# Nanobody mutations at a zinc-finger protein interface

The target was the transcription factor zinc-finger domain-containing protein of *Halodesulfovibrio spirochaetisodalis*.

Target sequence: MVKYIEIEKSGQIYCSDCEQGWIKKFFLKKIKKDIFVCDECESLWFSLKGIILEQSDFFTGYLKRKGYITTEGFDDWDSILEDGDYVNFDEIKDFVEKHKIKVVVLE

Starting nanobody, numbered sequentially along the chain: QVQLVETGGGLVQTGGSLRLSCKASGRTDDILRMGWFRQAPGKERDFVAKIEYSDDSTTYADSVKGRFTISRDNASNMVYLLMNNLKPEDTAVYYCAAVVYDEGNRRGFRPSVYWGQGTQVTVSS

This is the structural model for those sequences.
């Protein structure tokens, strides 16, 4: 579990691993589930709460291990993923408050 | 936006050689890798060879190792496939492909792939 989270004023959530990227939602078509990925270091979580509670995976590595992408690297990404929005703090606000996780707003 | 045009296909006898060329145009500065694929009638498109632009490392399908060589000329935005000791099973439409990083957008995680129109290679016995 992270000790604190950093957010933009507009609510984008900074990645706890690299502290530079924002967490973006994608729909992974093969498993019909949302996944959450840092747009800088590619840290990967499988749930909104997992961003706080769980150790990240590596986005490209996970997809390769599962056989969702090839090692050659010429995959049709639109057939694999559907882009969602950047995760907003409002989506996890109740969970953060319930677990008393410190929130730092960066300027 | 990258356009790819293959040339150099044709008819050649078993044991012969051909060199395929692929010219990339458009936004070529963001190319991460290029490769060749082939598709025989009634079959899926198969990987043949790739070259990584970061370090010029190359990878080949087992069926072509030792016979085919991929290379590139960055100044002309050309990628080549030299095919030696050709066999009838090499007969296919050969496609050039480019993987391109989209600068400044979320496609950085999942780059775009562009394909050429294909060029026919026929190896007669």
């Amino acid at each position: 579990m992270v000790k604190y989270i950093e957010i933009e004023k507009s609510g984008q959530i900074y990645c706890s691993d690299c502290e530079q990227g924002w967490i973006k939602k994608f729909f992974l078509k093969k498993i019909k589930k949302d996944i959450f990925v840092c747009d800088e270091c590619e840290s990967l979580w499988f749930s909104l709460k997992g961003i706080i509670l769980e150790q990240s995976d590596f986005f490209t590595g996970y997809l390769k291990r599962k056989g969702y992408i090839t090692t050659e690297g010429f995959d049709d990404w639109d057939s694999i993923l559907e882009d969602g929005d950047y995760v907003n703090f409002d989506e996890i606000k109740d969970f953060v408050e319930k677990h008393k996780i410190k929130v730092v707003v960066l300027e | 936006q990258v356009q790819l045009v293959e040339t150099g296909g044709g008819l050649v006898q078993t044991g012969g050689s051909l060199r395929l060329s692929c010219k990339a145009s458009g936004r070529t500065d963001d190319i991460l890798r290029m490769g060749w694929f082939r598709q025989a009638p009634g079959k899926e498109r198969d990987f043949v060879a790739k070259i990584e632009y970061s370090d010029d490392s190359t990878t080949y399908a087992d069926s072509v190792k030792g016979r085919f060589t991929i290379s590139r000329d960055n100044a002309s935005n050309m990628v080549y496939l030299l095919m030696n000791n050709l066999k009838p099973e090499d007969t296919a439409v050969y496609y050039c492909a480019a993987v391109v990083y989209d600068e400044g957008n979320r496609r950085g995680f999942r780059p775009s792939v562009y394909w050429g129109q294909g060029t026919q290679v026929t190896v007669s016995s």

All structures were computed, so every effect on binding is a prediction, not a measurement.

## R106Y/F109L/V113E

The starting design was the first reference, the best design so far against which a mutant was compared. In the binder's CDR3, R106 formed a salt bridge with target D83, F109 lay against target F26, V37, D39, E42 and F59, and V113 touched target F74. When placed in the reference, R106Y/F109L/V113E was predicted to be unfavorable to binding. No reliable pose emerged. A lost ion pair, a smaller side chain at 109 or a charge beside F74 could each have contributed.

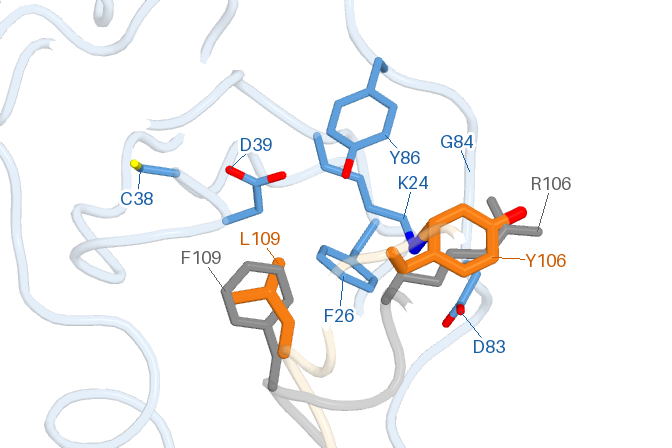
F109L and R106Y near target K24, F26, D39 and D83, with old side chains gray, new ones orange and target residues blue. Throughout, dashed lines are the polar contacts of just the one model drawn; the description keeps to bonds found in a majority of the models.

## A97S

Binder A97, at the base of CDR3, rested against target F74. After A97S, the binder was expected to bind about as before. Serine kept the contact, suggesting room for a small hydroxyl but no benefit from it. The reference was retained.

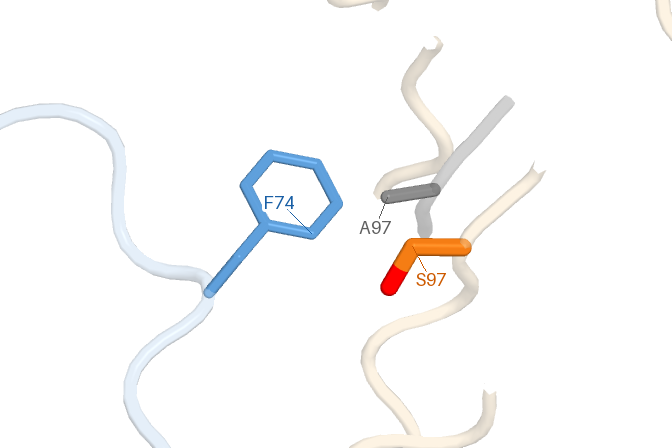
A97S beside target F74.

## R33L

In CDR1, binder R33 hydrogen-bonded to the target's G73 backbone and leaned on F74. The R33L mutant, modelled in complex with the target, seemed essentially no different as a binder. Leucine lost the hydrogen bond but still met F74, and binder R110 gained contact with target D83. The hydrogen bond thus appeared dispensable, although the mutation was not adopted.

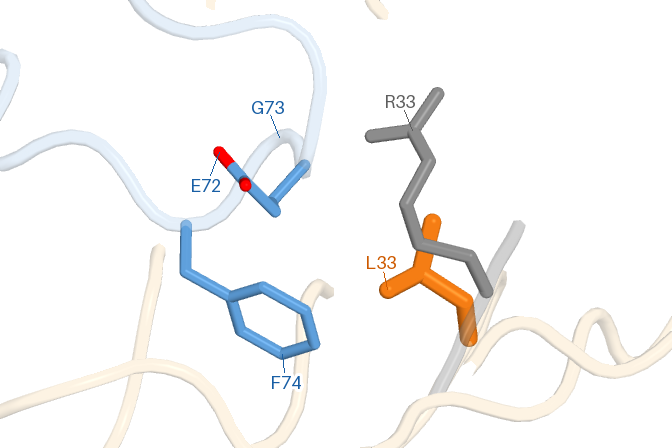
R33L with target E72, G73 and F74.

## M34L

Binder M34, also in CDR1, only grazed target F74. The prediction for M34L was that binding held steady. Leucine remained just as peripheral, as might be expected of a conservative exchange, while binder F109 lost contact with target D39. The reference stayed the same.

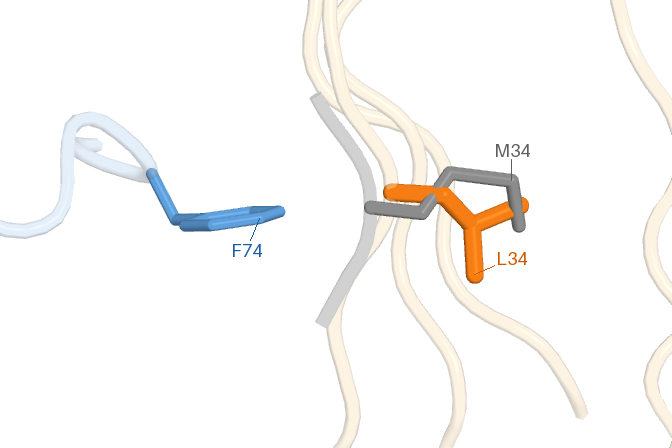
M34L near target F74.

## G35S/F109L

Binder G35 in CDR1 had marginal contact with target F74, whereas F109 covered the patch around target V37 and F59. In the models, G35S/F109L appeared strongly unfavorable to binding. The mutant could not be placed with confidence. Leucine may have filled the patch less well than a flat ring, or serine may have crowded a position that had no side chain.

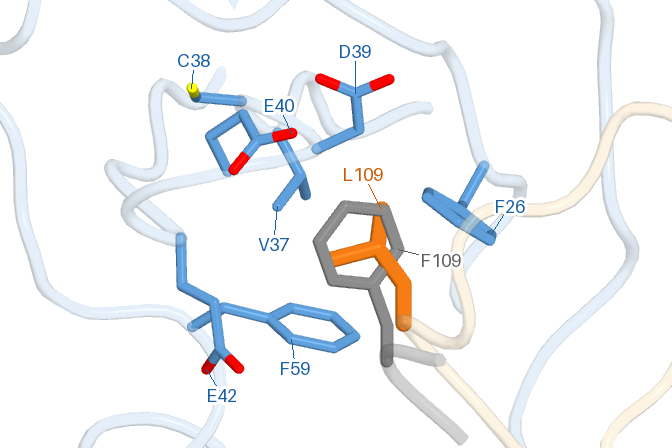
F109L among target F26, V37, D39, E42 and F59.

## V99F/F109Q/V113I

Binder V99 and V113 both touched target F74, and F109 occupied its largely nonpolar patch. After V99F/F109Q/V113I, the binder was predicted to bind far more loosely. No dependable complex was obtained. Extra bulk around F74 and a polar amide in place of the ring were both plausible causes.

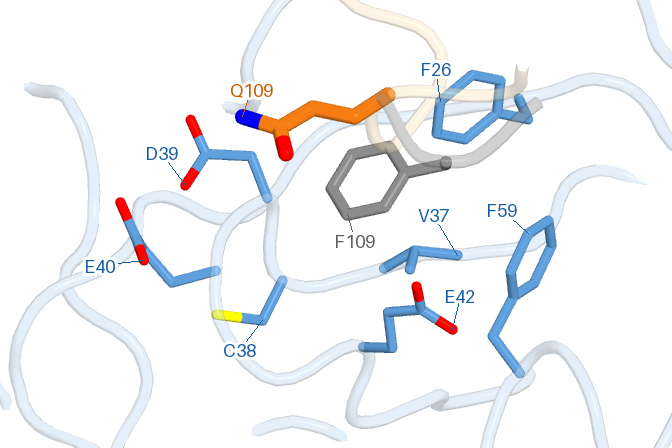
F109Q, laid onto the earlier design's pose, with target F26, V37, E42 and F59.

## G35A/V99I/R106L

Binder G35 and V99 bordered target F74, while R106 paired with target D83 close to the like-charged K24. The modelled G35A/V99I/R106L mutant was seemingly a much weaker binder. Its pose was uncertain even with F109 intact. Tight space near F74 or the loss of a basic side chain might have been responsible.

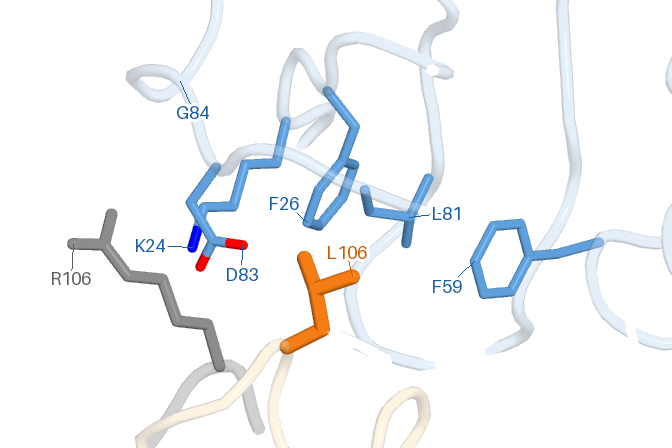
R106L, laid onto the earlier design's pose, near target K24, F26 and D83.

## G104R/R107T

Neither G104 nor R107 in the binder's CDR3 had a stable contact with the target. The computed result for G104R/R107T was that binding improved, and this mutant became the reference.

R104 formed salt bridges with target D78 and D83, and its backbone hydrogen-bonded to target K24. T107 lay against target D39 and hydrogen-bonded to its backbone. Binder R106 gained a salt bridge with D39, while R110 lost its hydrogen bond to the target's W77 backbone. The loop probably matched this acidic surface better, though the contributions of the mutations were not separated.

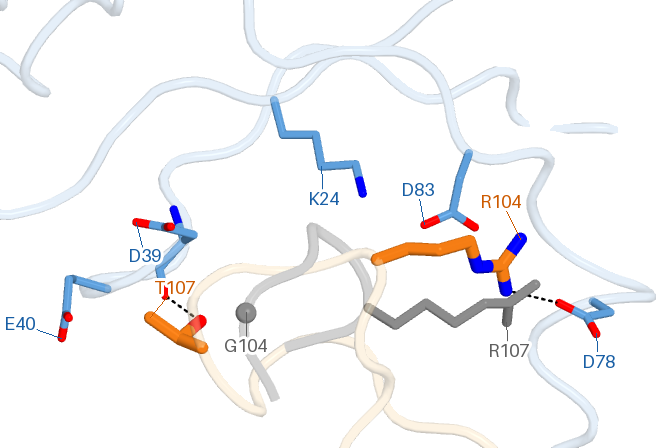
G104R and R107T, with the old binder laid onto the new pose, near target K24, D39, D78 and D83.

## A97I/F109Y

Binder A97 touched target F74, and F109 now contacted target K24, F26, V37, D39 and F59. Introduced into the reference, A97I/F109Y was predicted to be highly unfavorable to binding. No convincing pose was found. Isoleucine may have been too large where alanine and serine had fitted, or the tyrosine hydroxyl may have lacked room.

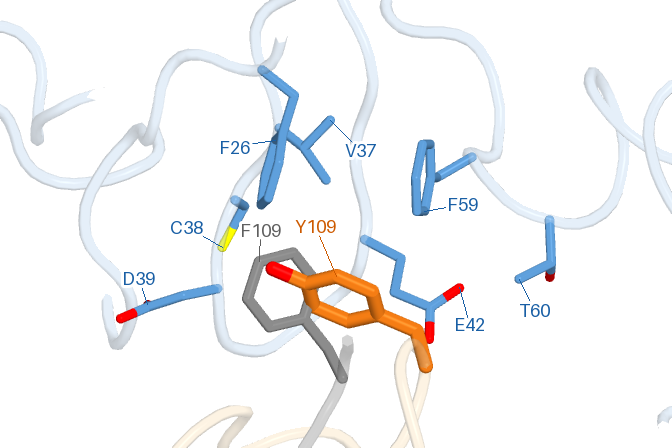
F109Y among target F26, V37, D39 and F59.

## G35K/K50L/F109A

Binder K50, in CDR2, hydrogen-bonded to the target's E72 backbone and lay along E72 and F74. G35 sat at the edge of F74, and F109 covered V37 and F59. After G35K/K50L/F109A, the binder was expected to bind much more weakly. The models gave no trustworthy placement. The mutations inserted a long charged side chain, removed a hydrogen-bond donor and deleted a ring, any of which could have mattered.

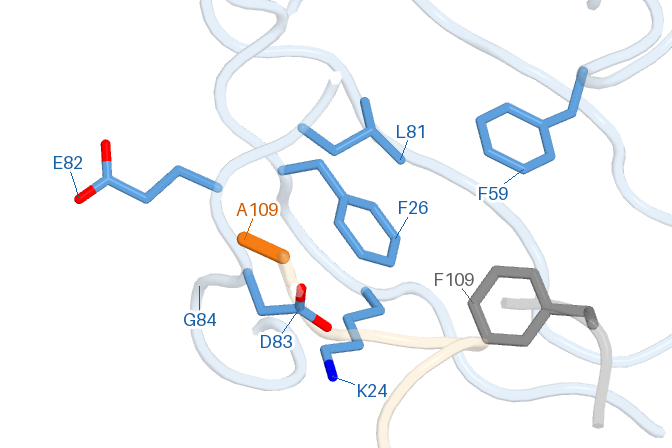
F109A, laid onto the earlier design's pose, near target K24, F26, F59 and L81.

## N105T

In the reference CDR3, N105 touched target K24 and hydrogen-bonded to it. Modelled with the target, the N105T mutant was seemingly a stronger binder, and it became the new reference. Threonine gave up the K24 interaction and only brushed target F26 and D39, so the contacts did not explain the gain. Its branched side chain may have favored a suitable loop shape.

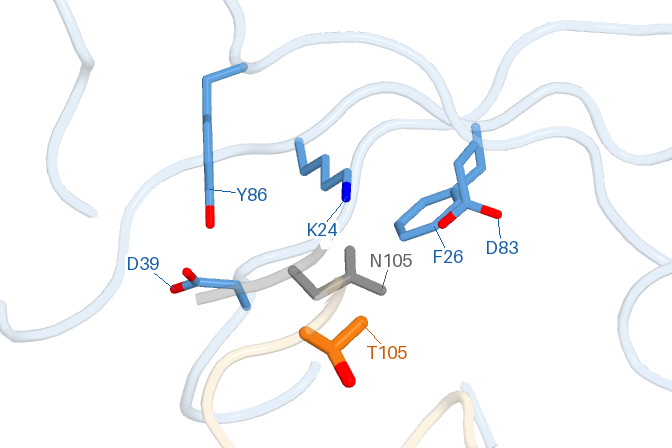
N105T near target K24, F26 and D39.

## R110W/P111F

Binder R110 formed salt bridges with target D78 and D83, and both it and P111 rested on target W77. The prediction for R110W/P111F was that binding deteriorated sharply.

W110 spread across target F26, W77, D78, L81, E82 and D83 and hydrogen-bonded to D78, while F111 met G73 and W77. Elsewhere, binder R104 lost its salt bridge to D83, R106 its hydrogen bond to the Q20 backbone, and F109 its contact with D39. The large rings, or the loss of proline's rigidity, may have displaced the rest of CDR3.

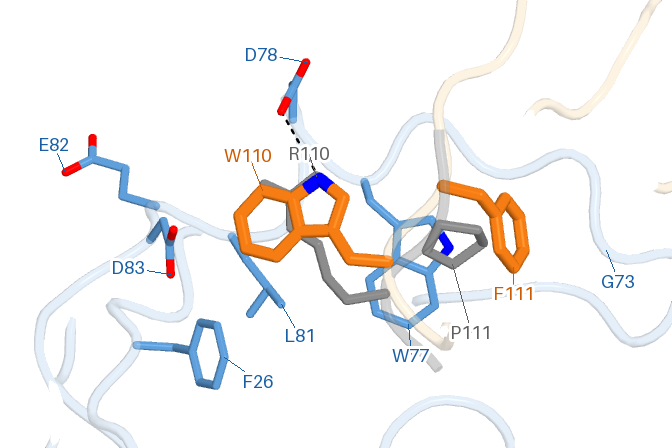
R110W and P111F with target F26, G73, W77, D78 and L81.

## R106A/P111F

By this stage, binder R106 hydrogen-bonded to the target backbone at Q20 and, through its own backbone, at D39. It also formed a salt bridge with target E40, while P111 touched W77. In the reference, R106A/P111F appeared strongly unfavorable to predicted binding.

A106 made no lasting contact, although F111 still reached W77. Binder R104 lost its hold on K24 and T107 its contact with E40. Removing the arginine may have loosened the loop, but the proline replacement was an equally possible cause.

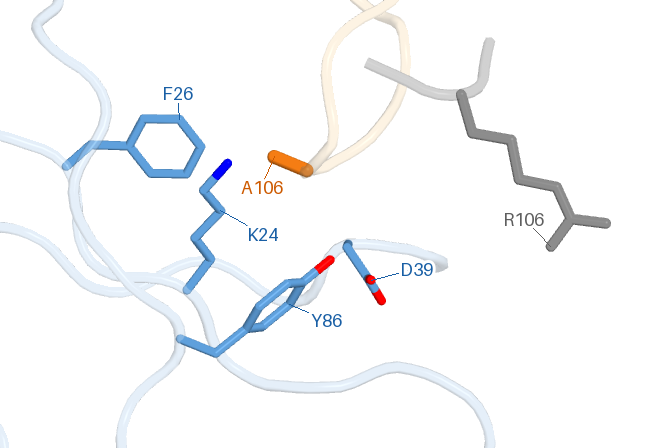
R106A, with the old binder laid onto the new pose, near target K24, F26, D39 and Y86.

## T105I/F109E/P111F

Binder T105 lightly touched target F26 and D39, F109 lay on V37, D39, E42 and F59, and P111 met W77. After T105I/F109E/P111F, the binder was predicted to bind far more loosely. I105 had no steady partner, E109 merely skimmed target E42, T60 and W77, and F111 scarcely reached W77. A carboxylate was probably ill suited to a nonpolar patch edged by acids, although it was not tested alone.

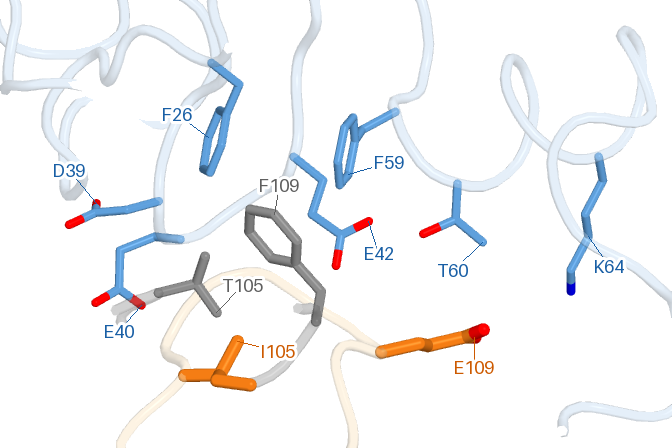
F109E and T105I with target F26, D39, E42, F59 and T60.

## D29S/T107R/R110I

Binder D29 in CDR1 made no stable target contact, T107 touched target E40, and R110 lay on W77 while pairing with D78 and D83. The D29S/T107R/R110I mutant, modelled in the complex, was seemingly a far stronger binder and replaced the reference.

I110 settled against target F26, F59, W77 and L81. The restored R107 formed a salt bridge with E40 and a backbone-to-backbone hydrogen bond with D39, and T105 gained firmer contact with D39. S29 made no steady contact. Isoleucine plausibly buried hydrophobic surface while R104 continued to serve D78 and D83, but no mutation could be credited individually.

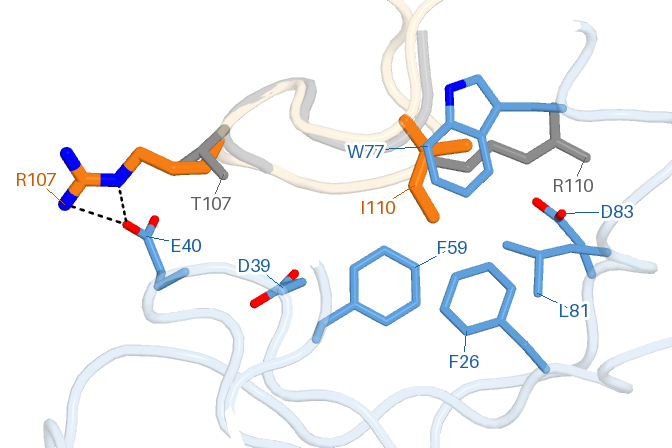
R110I and T107R with target F26, D39, E40, F59, W77 and L81.

## F109I/I110F

Binder F109 contacted target V37, D39, E42 and F59, next to I110 on F26, F59, W77 and L81. The computed result for F109I/I110F was that binding worsened greatly. F110 kept the partners of isoleucine, but I109 retained only D39, and binder R106 and R107 lost their backbone hydrogen bonds to D39. The composition was unchanged, so the placement of the ring seemed to matter more than overall hydrophobicity.

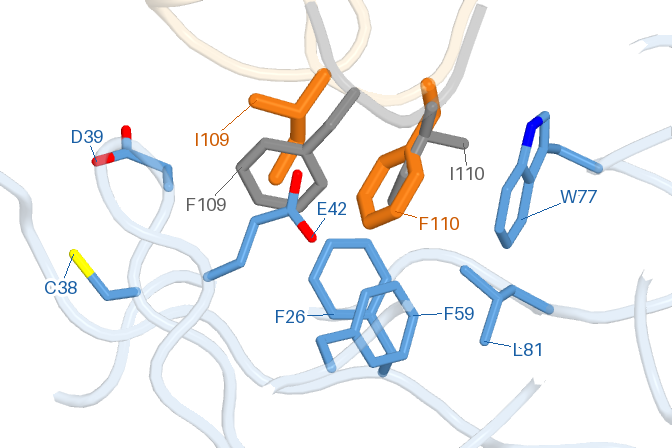
F109I and I110F with target F26, D39, F59, W77 and L81.

## R104D

Binder R104 formed salt bridges with target D78 and D83 and a backbone hydrogen bond to K24. Placed in the reference, R104D was predicted to be severely unfavorable to binding.

D104 made no persistent contact, and the pose shifted. Binder F109 gained target F26, but T105 lost contact with D39, and R106 lost W22 and its backbone bond to D39. This single mutation supported the inference that position 104 needed to complement the target's aspartates, which would repel another acid.

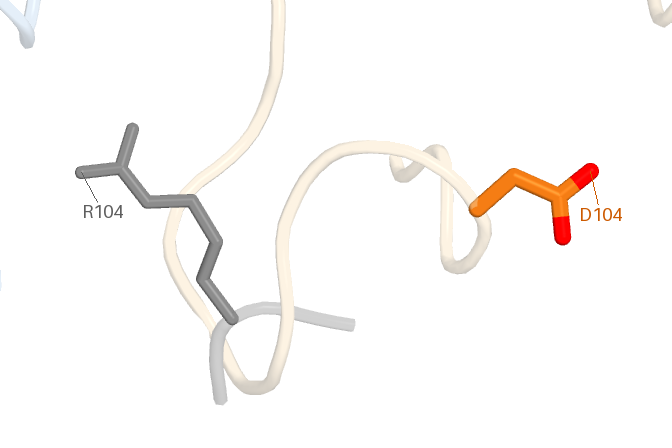
R104D, with the old binder laid onto the new pose and no target residue close enough to be drawn.

## R107G/P111I

Binder R107 paired with target E40 and hydrogen-bonded to the D39 backbone, while P111 rested on W77. After R107G/P111I, the binder was expected to bind more loosely, and the reference was kept. Glycine preserved the backbone bond but lost E40, I111 still touched W77, and binder R106 lost contact with W22. The missing salt bridge or a more flexible loop may have been responsible.

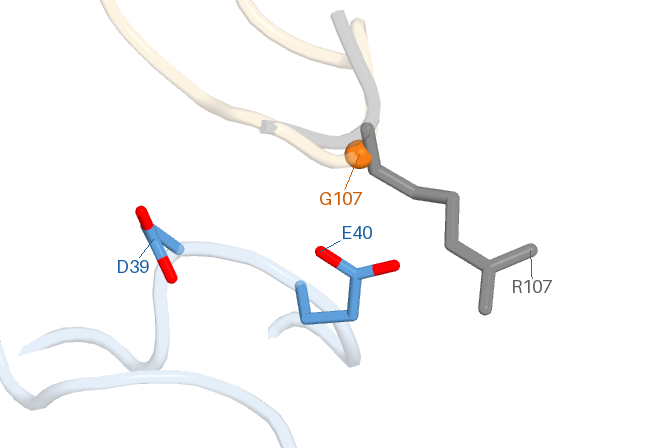
R107G beside target D39 and E40.

## Overall design and target preferences

The best design carried D29S/G104R/N105T/R110I, with position 107 returned to its original arginine. It was predicted to bind far better than the starting nanobody, with a confidently modelled interface.

Final sequence: QVQLVETGGGLVQTGGSLRLSCKASGRTSDILRMGWFRQAPGKERDFVAKIEYSDDSTTYADSVKGRFTISRDNASNMVYLLMNNLKPEDTAVYYCAAVVYDERTRRGFIPSVYWGQGTQVTVSS

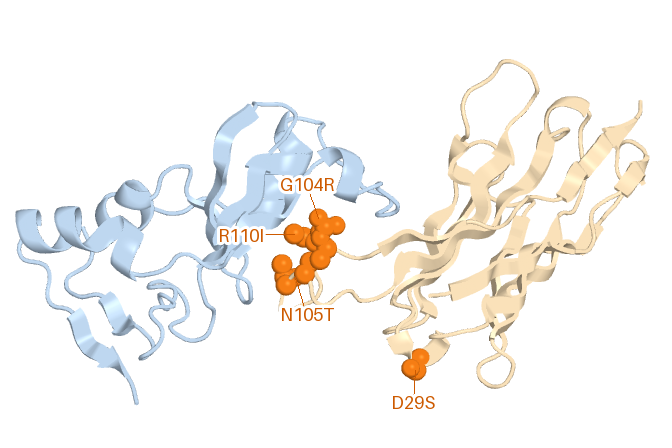
The whole final complex, with the target pale blue, the binder pale orange and side chains that differ from the start as orange spheres.

The predictions favored a CDR3 with basic side chains facing the target's acids: R104 toward D78 and D83, and R106 and R107 toward D39 and E40, supported by backbone hydrogen bonds to D39. Threonine was preferred to asparagine at binder position 105.

The neighboring hydrophobic surface favored binder F109 over target V37 and F59, I110 among F26, F59, W77 and L81, and P111 against W77. Every mutant that replaced F109 or P111 fared worse, although each carried other mutations as well.

Target F74 was surrounded by binder R33, F37, K50, A97, V99 and V113, with F47 and K50 against the adjacent E72. This region tolerated R33L, M34L and A97S without predicted gain.

The models argued most directly against an acid at binder position 104. Less conclusively, they argued against replacing F109, R106 or P111, placing a large ring at 110, adding any side chain at 35, or putting bulky residues at 97 and 99.